The surface this antibody Fv covers on HmoA, an archaeal heme-degrading monooxygenase, is mostly helical, with some loop at the edge. It mixes acidic side chains with a lysine and an exposed tyrosine.

Target: MINVGLYYKVKPGHEKDFESTFGNVVKLLKSGDTGFIDGKLYREVDDPSEYMIYTEWKDLESFEKFIKMKEYHETVDYGKTILETTPRHKIFGSSA

Starting Fv: VH: DVQLQESGPGLVKPSQSLSLTCTVTGYSITDPNIGNWIRQFPGNKLEWMGYIYSSGYIDYNPSLKSRISITRDTSKNQFFLQLNSVTTEDTATYYCAIHTIGGRYWGQGTLVTVSA VL: DIVLTQSPTIMSVSPGEKVTLTCSASSSIRRDGVYWYQQKPGSSPKVWIYSGSNLASGVPARFSGSGSGTSYSLTISSMEAEDAASYFCLQIYSVPYTFGGGTKLELK

Folding the sequences together gives this model.
């Protein structure tokens, strides 16, 4: 099991678009055999345009396979219409 | 199976308003999407006219901003174009298109002729 | 407004030849904001390449997109008869979105 933190800066006025997009992407990931387990959306306390999505995946291979899929590229292509900057991510394993 | 169909009058007189409807089937326009209007002039030049996001966020081509309006009716799964004060230079094939998290889809286009 | 220039307006190519279609931008844009459309007579434009290099669903692998800054291209590794069409580039990097003037690709 691995976790991926994804960090976003949303274009001003598109916060509702981003939140709705997150909801729909989670539905798509859960409906497929992707190795996706869950995702939770967080908004920066002091900056309403900054978000973090924390995802949980069966293993690193599942996440790496997903980011090579056409579905991922289509989602990224849509997301750039509502994002101020290119998103970034970090991948976490257990520390022990 | 996402499909878009433009509808409206094919002939409009100068100084009047052009009104078109885009009917979307196979995708709810309350789900994440961007509805666009694009026109193609005689000679094949394409012009982006404006868009409306599923959230209701709208922007227009500045060249048209004084006379264009894009709206929607989510209960009918439709979005609309109105272009006021048309001239013969507005004669074109008008397309609606949507961009969704699953892809990009265009209607078949409808020819609108502006003449006396 | 970002102007996209496509030259030549018409290009004639023999079957099996490599084709390179170009799109020049009046100012620097990000590659992920560049799209290519294919249009055949009597049909609406169809997205062919999105975000600079991703092939749309159903597009043959002989197509590719490349470029950066102000210079972008669509390449067909080996021309086939079905590839004869008009090709338009589009930028969605900044509003207003703008299309290139198109290149009509003909089979010789």
């Amino acid at each position: 099991m691995i976790n991926v933190g994804l960090y976003y800066k949303v274009k001003p006025g598109h916060e509702k678009d981003f939140e709705s997009t997150f909801g729909n992407v989670v539905k798509l990931l859960k409906s497929g055999d992707t190795g996706f387990i869950d995702g939770k959306l967080y908004r920066e306390v002091d900056d309403p345009s900054e978000y973090m999505i924390y995802t949980e995946w069966k293993d690193l291979e599942s996440f790496e396979k997903f980011i090579k899929m056409k579905e991922y590229h289509e989602t990224v292509d849509y997301g750039k219409t509502i994002l101020e900057t290119t998103p970034r991510h970090k991948i976490f394993g257990s520390s022990a | 199976d996402v499909q878009l169909q433009e509808s409206g009058p094919g002939l409009v007189k100068p100084s009047q308003s052009l009104s078109l409807t885009c009917t979307v089937t196979g995708y709810s326009i309350t789900d994440p999407n961007i509805g666009n209007w694009i026109r193609q002039f005689p000679g094949n030049k394409l012009e982006w006219m404006g868009y409306i996001y599923s959230s209701g966020y709208i922007d227009y081509n500045p060249s048209l901003k004084s006379r264009i309006s894009i709206t929607r009716d989510t209960s009918k799964n439709q979005f609309f174009l109105q272009l006021n004060s048309v001239t013969t230079e507005d004669t074109a094939t008008y397309y609606c298109a949507i961009h969704t998290i699953g892809g990009r889809y265009w209607g078949q286009g409808t020819l609108v002729t502006v003449s006396a | 407004d970002i102007v996209l220039t496509q030259s030549p307006t018409i290009m004639s190519v023999s079957p099996g030849e490599k084709v390179t279609l170009t799109c020049s931008a009046s100012s620097s844009i990000r590659r992920d904001g560049v799209y290519w459309y294919q249009q055949k007579p009597g049909s609406s434009p169809k997205v062919w390449i999105y975000s600079g290099s991703n092939l749309a669903s159903g597009v043959p692998a002989r197509f590719s997109g490349s470029g950066s800054g102000t210079s972008y291209s669509l390449t067909i590794s080996s021309m086939e008869a079905e590839d004869a069409a008009s090709y338009f580039c589009l930028q969605i990097y900044s509003v207003p979105y703008t299309f290139g003037g198109g290149t009509k690709l003909e089979l010789k």

Numbering is sequential along each chain. Binder residues carry VH or VL, and unprefixed residues are the target's. All structures and effects on binding here are a prediction model's educated guesses, not measurements.

Round 1 makes VH H99W and VH T100L in CDR-H3. The histidine hydrogen-bonds to D77 and lies against Y78, which the threonine only grazes. Relative to the start, predicted binding deteriorates sharply. No reliable pose emerges. Losing the D77 bond or crowding the loop could each be responsible.

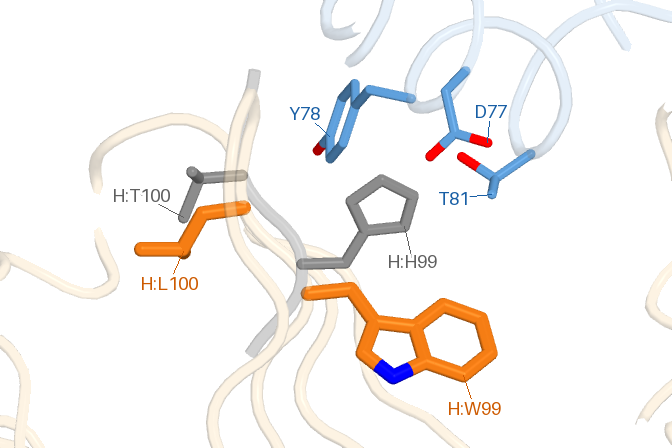
VH H99W and VH T100L beside D77, Y78 and T81, with old side chains gray, new ones orange and target residues blue. The close-ups each come from a single predicted structure, whose polar contacts are dashed; a bond that most other predictions lack is treated as absent in the text.

Round 2 tries VL G33L in CDR-L1, where glycine just brushes K80. This may make the binder more potent, by prediction, and it becomes the current lead. Leucine rests against K80, plausibly covering the lysine's hydrocarbon stem. Nearby, VL D32 gains a salt bridge to K80, although VL Y35 and VL I92 lose their contacts with it.

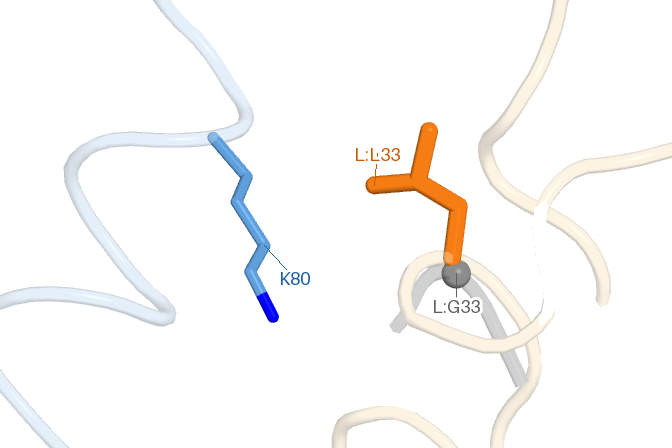
VL G33L next to K80.

Round 3 tests VH T100N, at the fringe of Y78. It is likely a setback. Asparagine grazes Y78 just as threonine does, so the contacts offer no explanation.

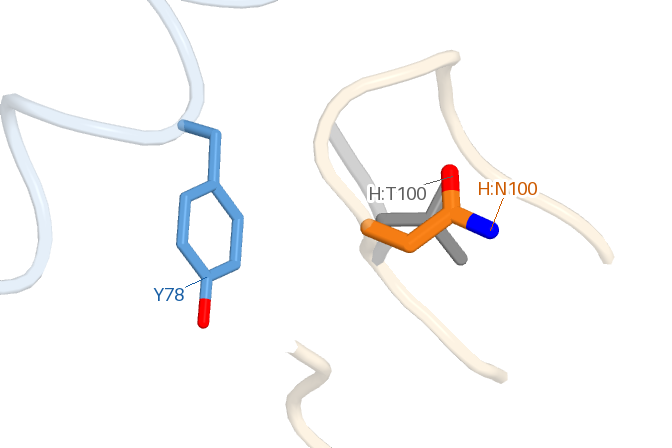
VH T100N near Y78.

Round 4 makes VL R31L, at a CDR-L1 position with no lasting target contact. With leucine in place, the modelled complex is about as tight as before, and the current lead stays. Leucine doesn't engage the target either, which suggests this charge matters little.

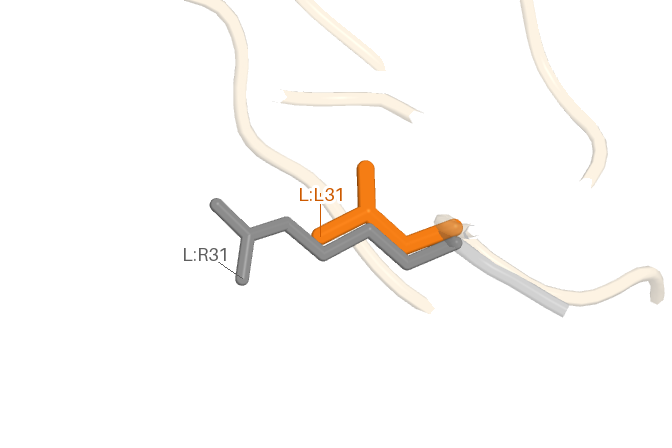
VL R31L, with no target residue close enough to draw.

Round 5 combines VL D32E and VL Y50R. The CDR-L1 aspartate forms the K80 salt bridge, and the framework tyrosine leans on E74 and D77. In this variant the predicted interaction is greatly weakened. There is no trustworthy pose to inspect. Both new charges look complementary on paper, so reach or shape may be the trouble.

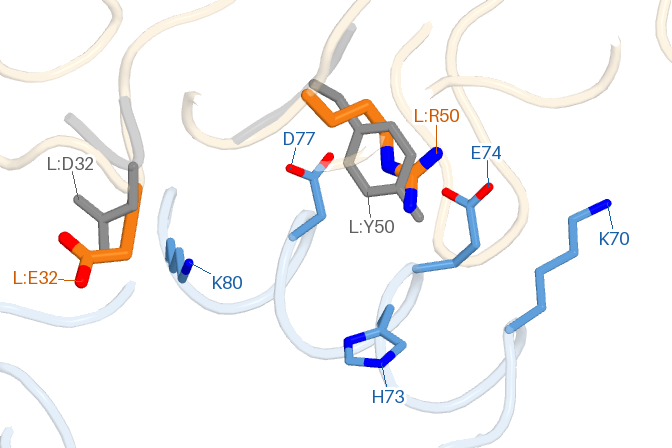
VL D32E and VL Y50R with K70, H73, E74, D77 and K80.

Round 6 is VH Y53F in CDR-H2. The tyrosine sits against H14, D17, T81 and I82 and hydrogen-bonds to T81. Computed binding is essentially unchanged, so the current lead stands. Phenylalanine lets go of T81 but keeps the other three, suggesting the ring matters more than its hydroxyl.

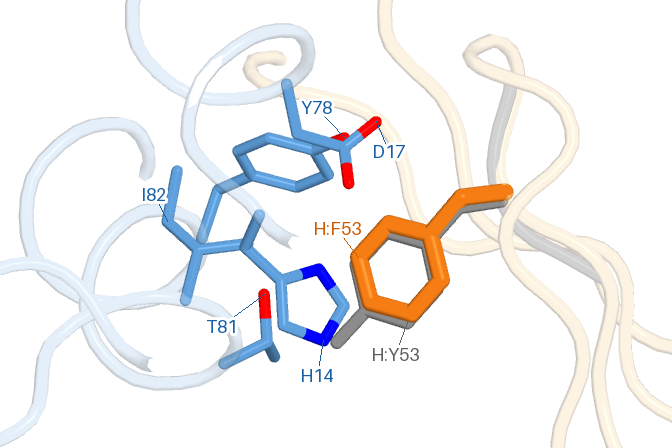
VH Y53F among H14, D17, Y78, T81 and I82.

Round 7 pairs VH G103V with VL S51A. The CDR-H3 glycine skims E74, while the CDR-L2 serine hydrogen-bonds to both D77 and K80. The pair is expected to make the binder far less potent, and the model cannot place it with confidence. Alanine lacks the bonding hydroxyl and valine may strain the loop, but their effects can't be separated.

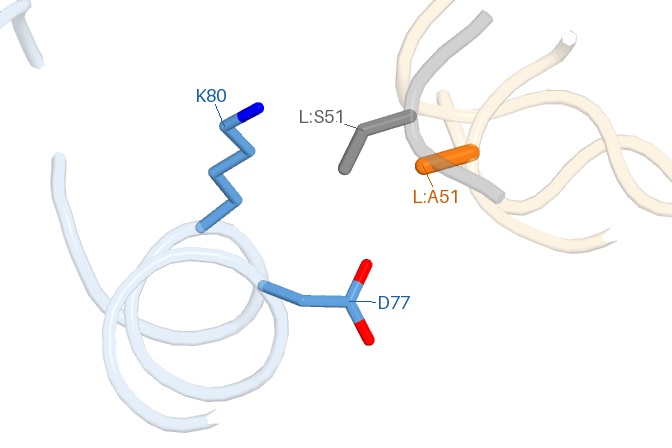
VL S51A beside D77 and K80.

Round 8 makes VH Y57W, where the CDR-H2 tyrosine covers G13 and H14, and VL S51V, at the serine bonded to D77 and K80. This is likely a step backward. Tryptophan keeps the tyrosine's partners, while valine touches D77 and K80 without hydrogen bonds. A nonpolar group against two charges is a plausible cost, though the larger ring may contribute.

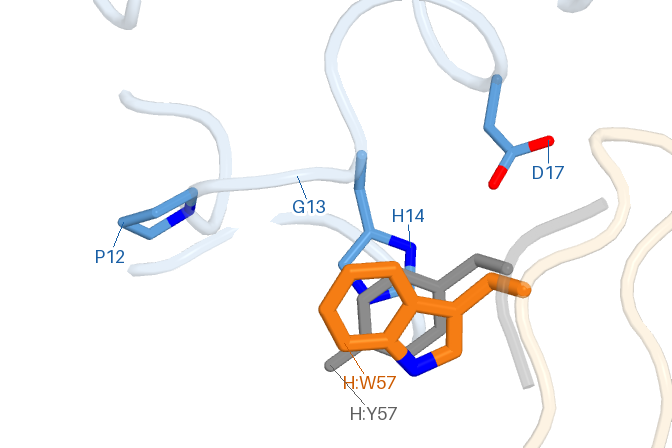
VH Y57W with P12, G13, H14 and D17.

Round 9 tries VH I101P and VL L33A. The CDR-H3 isoleucine nestles against N24, L28 and Y78, and the leucine against K80. When both are introduced, the predicted complex is much weaker, with no dependable pose. Each substitution trims nonpolar surface, and proline may also distort the backbone.

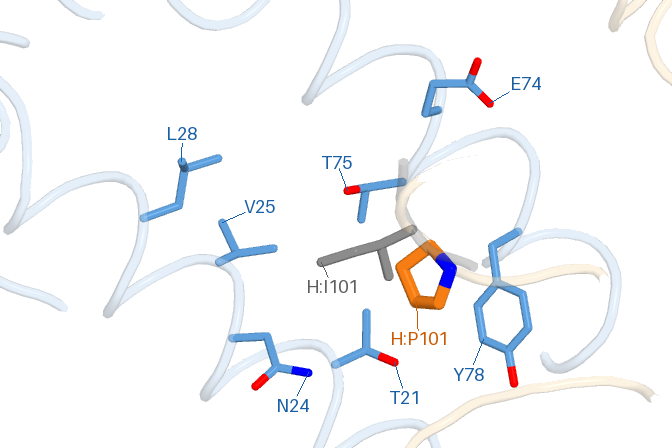
VH I101P amid target residues including N24, L28, T75 and Y78.

Round 10 combines VH Y53F, at the ring contacting H14, D17, T81 and I82, with VH S54A, where serine lightly touches D17 and Y78. In this variant the modelled interaction is strengthened, and both substitutions join the current lead. Phenylalanine sits as it does in round 6, and alanine merely brushes D17. Since VH Y53F alone is neutral, the gain probably needs the alanine, by itself or together with the phenylalanine. The contacts don't show why.

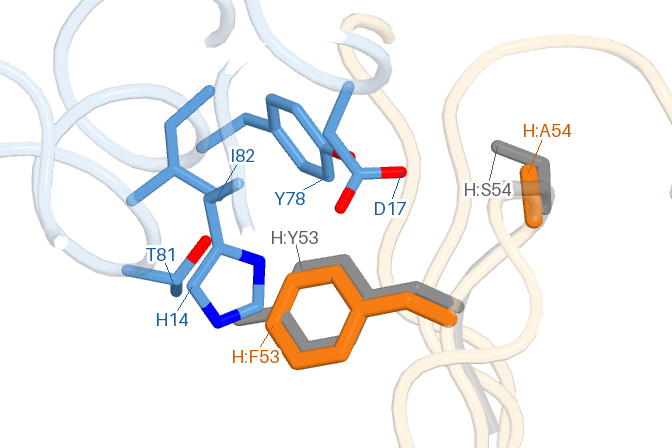
VH Y53F and VH S54A with H14, D17, Y78, T81 and I82.

Round 11 makes VH T100S and VH G102R, at CDR-H3 residues that graze Y78 and E74 respectively. Relative to the current lead, predicted binding improves, and both are carried forward. Serine only skims E74 and Y78, and arginine K70 and E74, but VH I101 between them now packs against N24 and T75. The loop may seat better, or arginine may suit the acidic surroundings. Neither substitution is tested alone.

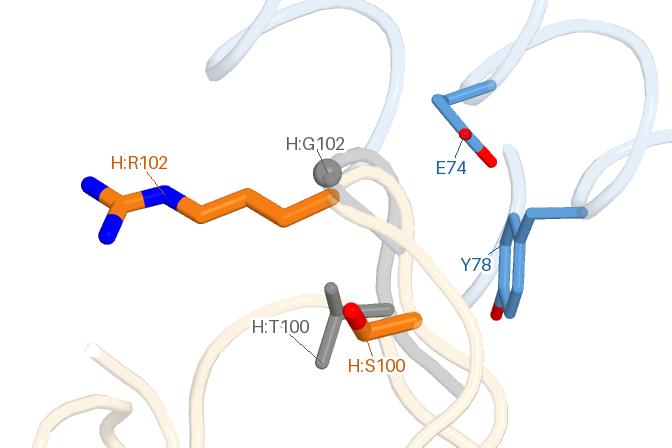
VH T100S and VH G102R near E74 and Y78.

Round 12 brings VH Y57E, replacing the ring over G13 and H14, and VH I101H, replacing the isoleucine against N24, T75 and Y78. Together they are predicted to leave the binder much less potent. Glutamate trades the ring's packing for a hydrogen bond to H14, histidine keeps the isoleucine's partners, and CDR-H2 loses part of its hold on D17. More polar side chains may be poor replacements at one or both sites.

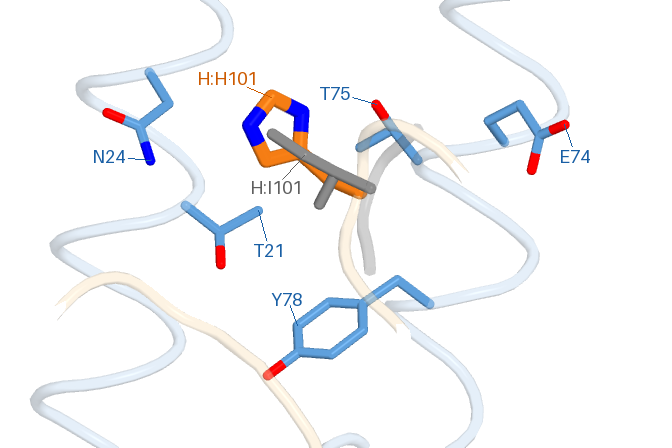
VH I101H with T21, N24, E74, T75 and Y78.

Round 13 tests VH S100A and VL I92T. The serine is at the fringe of E74 and Y78, and the CDR-L3 isoleucine just reaches T81. The pair is likely a setback. Alanine still brushes Y78, and threonine has no stable contact. VH R102 picks up N24 and E71, while VH R104 loses its salt bridge to E74. A shifted CDR-H3 could be the cost, though the VL change may share the blame.

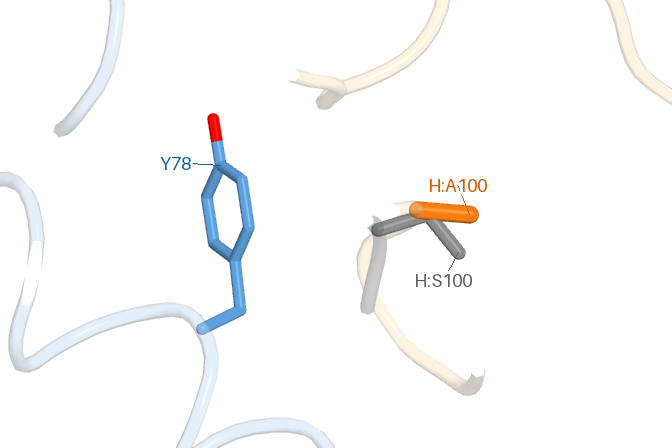
VH S100A near Y78.

Round 14 makes VH S100Y alone, at that same serine bordering E74 and Y78. When tyrosine is introduced, the computed complex is weaker. For all its size, it hardly touches Y78. VH I101 swaps T75 for L28, and VH R104 again loses E74, so the effect probably runs through the shape of the loop.

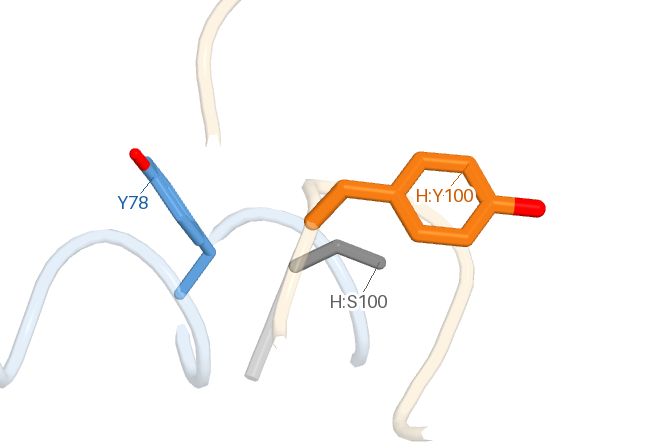
VH S100Y near Y78.

Round 15 pairs VH S55N with VL I92Y. The CDR-H2 serine hydrogen-bonds to D17 through both backbone and side chain, and the isoleucine skims T81. In this variant the predicted interaction is severely weakened. Asparagine bonds to the G13 backbone instead, VH F53 also loses D17, and the new tyrosine rests on T81. Giving up D17 seems the likeliest cause, though it isn't isolated.

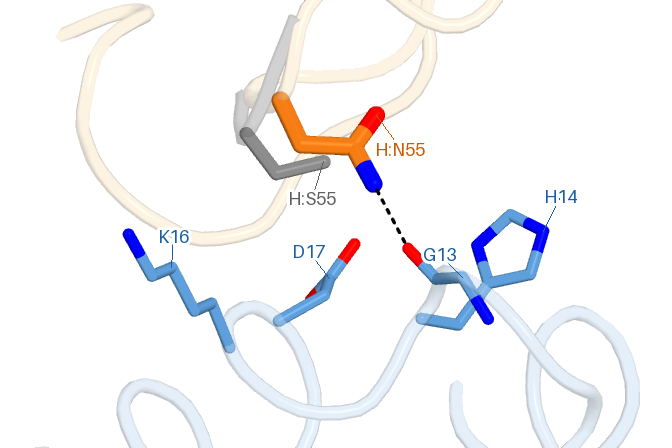
VH S55N with G13, H14, K16 and D17.

Round 16 makes VH I101F and VH R102F. The isoleucine contacts N24, T75 and Y78, and the arginine lies at the edge of K70 and E74. Against the current lead, modelled binding deteriorates steeply. VH F101 keeps N24 and Y78 but loses T75, and VH F102 only grazes E74. The rigid rings may fit poorly, and removing a positive charge beside acidic residues may add to the cost.

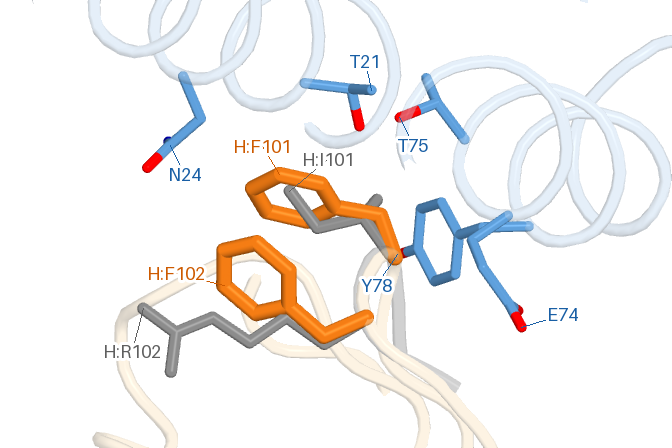
VH I101F and VH R102F with T21, N24, E74, T75 and Y78.

The best design overall is the one from round 11, carrying VL G33L and VH Y53F, S54A, T100S and G102R. It is predicted to bind far better than the start, with a confidently modelled interface.

Final Fv: VH: DVQLQESGPGLVKPSQSLSLTCTVTGYSITDPNIGNWIRQFPGNKLEWMGYIFASGYIDYNPSLKSRISITRDTSKNQFFLQLNSVTTEDTATYYCAIHSIRGRYWGQGTLVTVSA VL: DIVLTQSPTIMSVSPGEKVTLTCSASSSIRRDLVYWYQQKPGSSPKVWIYSGSNLASGVPARFSGSGSGTSYSLTISSMEAEDAASYFCLQIYSVPYTFGGGTKLELK

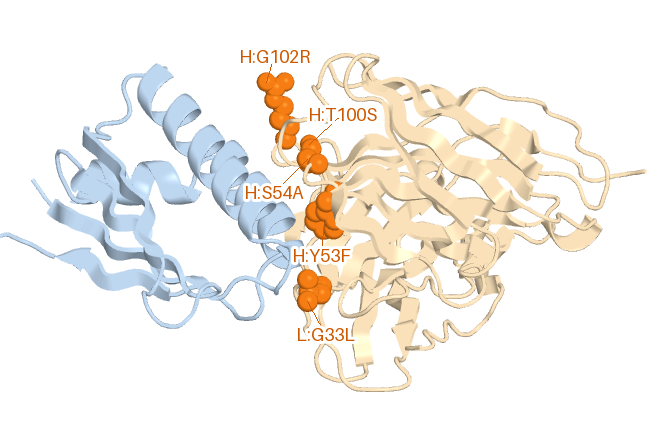
The whole final complex, with the target pale blue, the binder pale orange and side chains that differ from the start as orange spheres.

So what does this target want? Around D77 and K80, the predictions favor well-placed polar partners. VH H99 and VL Y35 hydrogen-bond to D77, VL S51 bonds to both, VH R104 pairs with E74 and D77, and VL D32 pairs with K80. VL Y50 packs alongside, and leucine at VL 33, against K80, is the only substitution shown to improve the prediction by itself.

Around Y78, they favor the aliphatic side chains of VH P32, VH I34 and VH I101. Near H14 they favor aromatic rings at VH 53 and VH 57, with alanine at VH 54 and serine at VH 55 holding D17. Within CDR-H3, the preferred combination is a small hydroxyl side chain at VH 100 with arginine at VH 102.

The predictions argue against larger side chains at VH 100. More tentatively, since these changes come only in pairs, avoid disturbing the partners of D17, D77 and K80, putting an acid at VH 57, or placing proline or an aromatic ring at VH 101.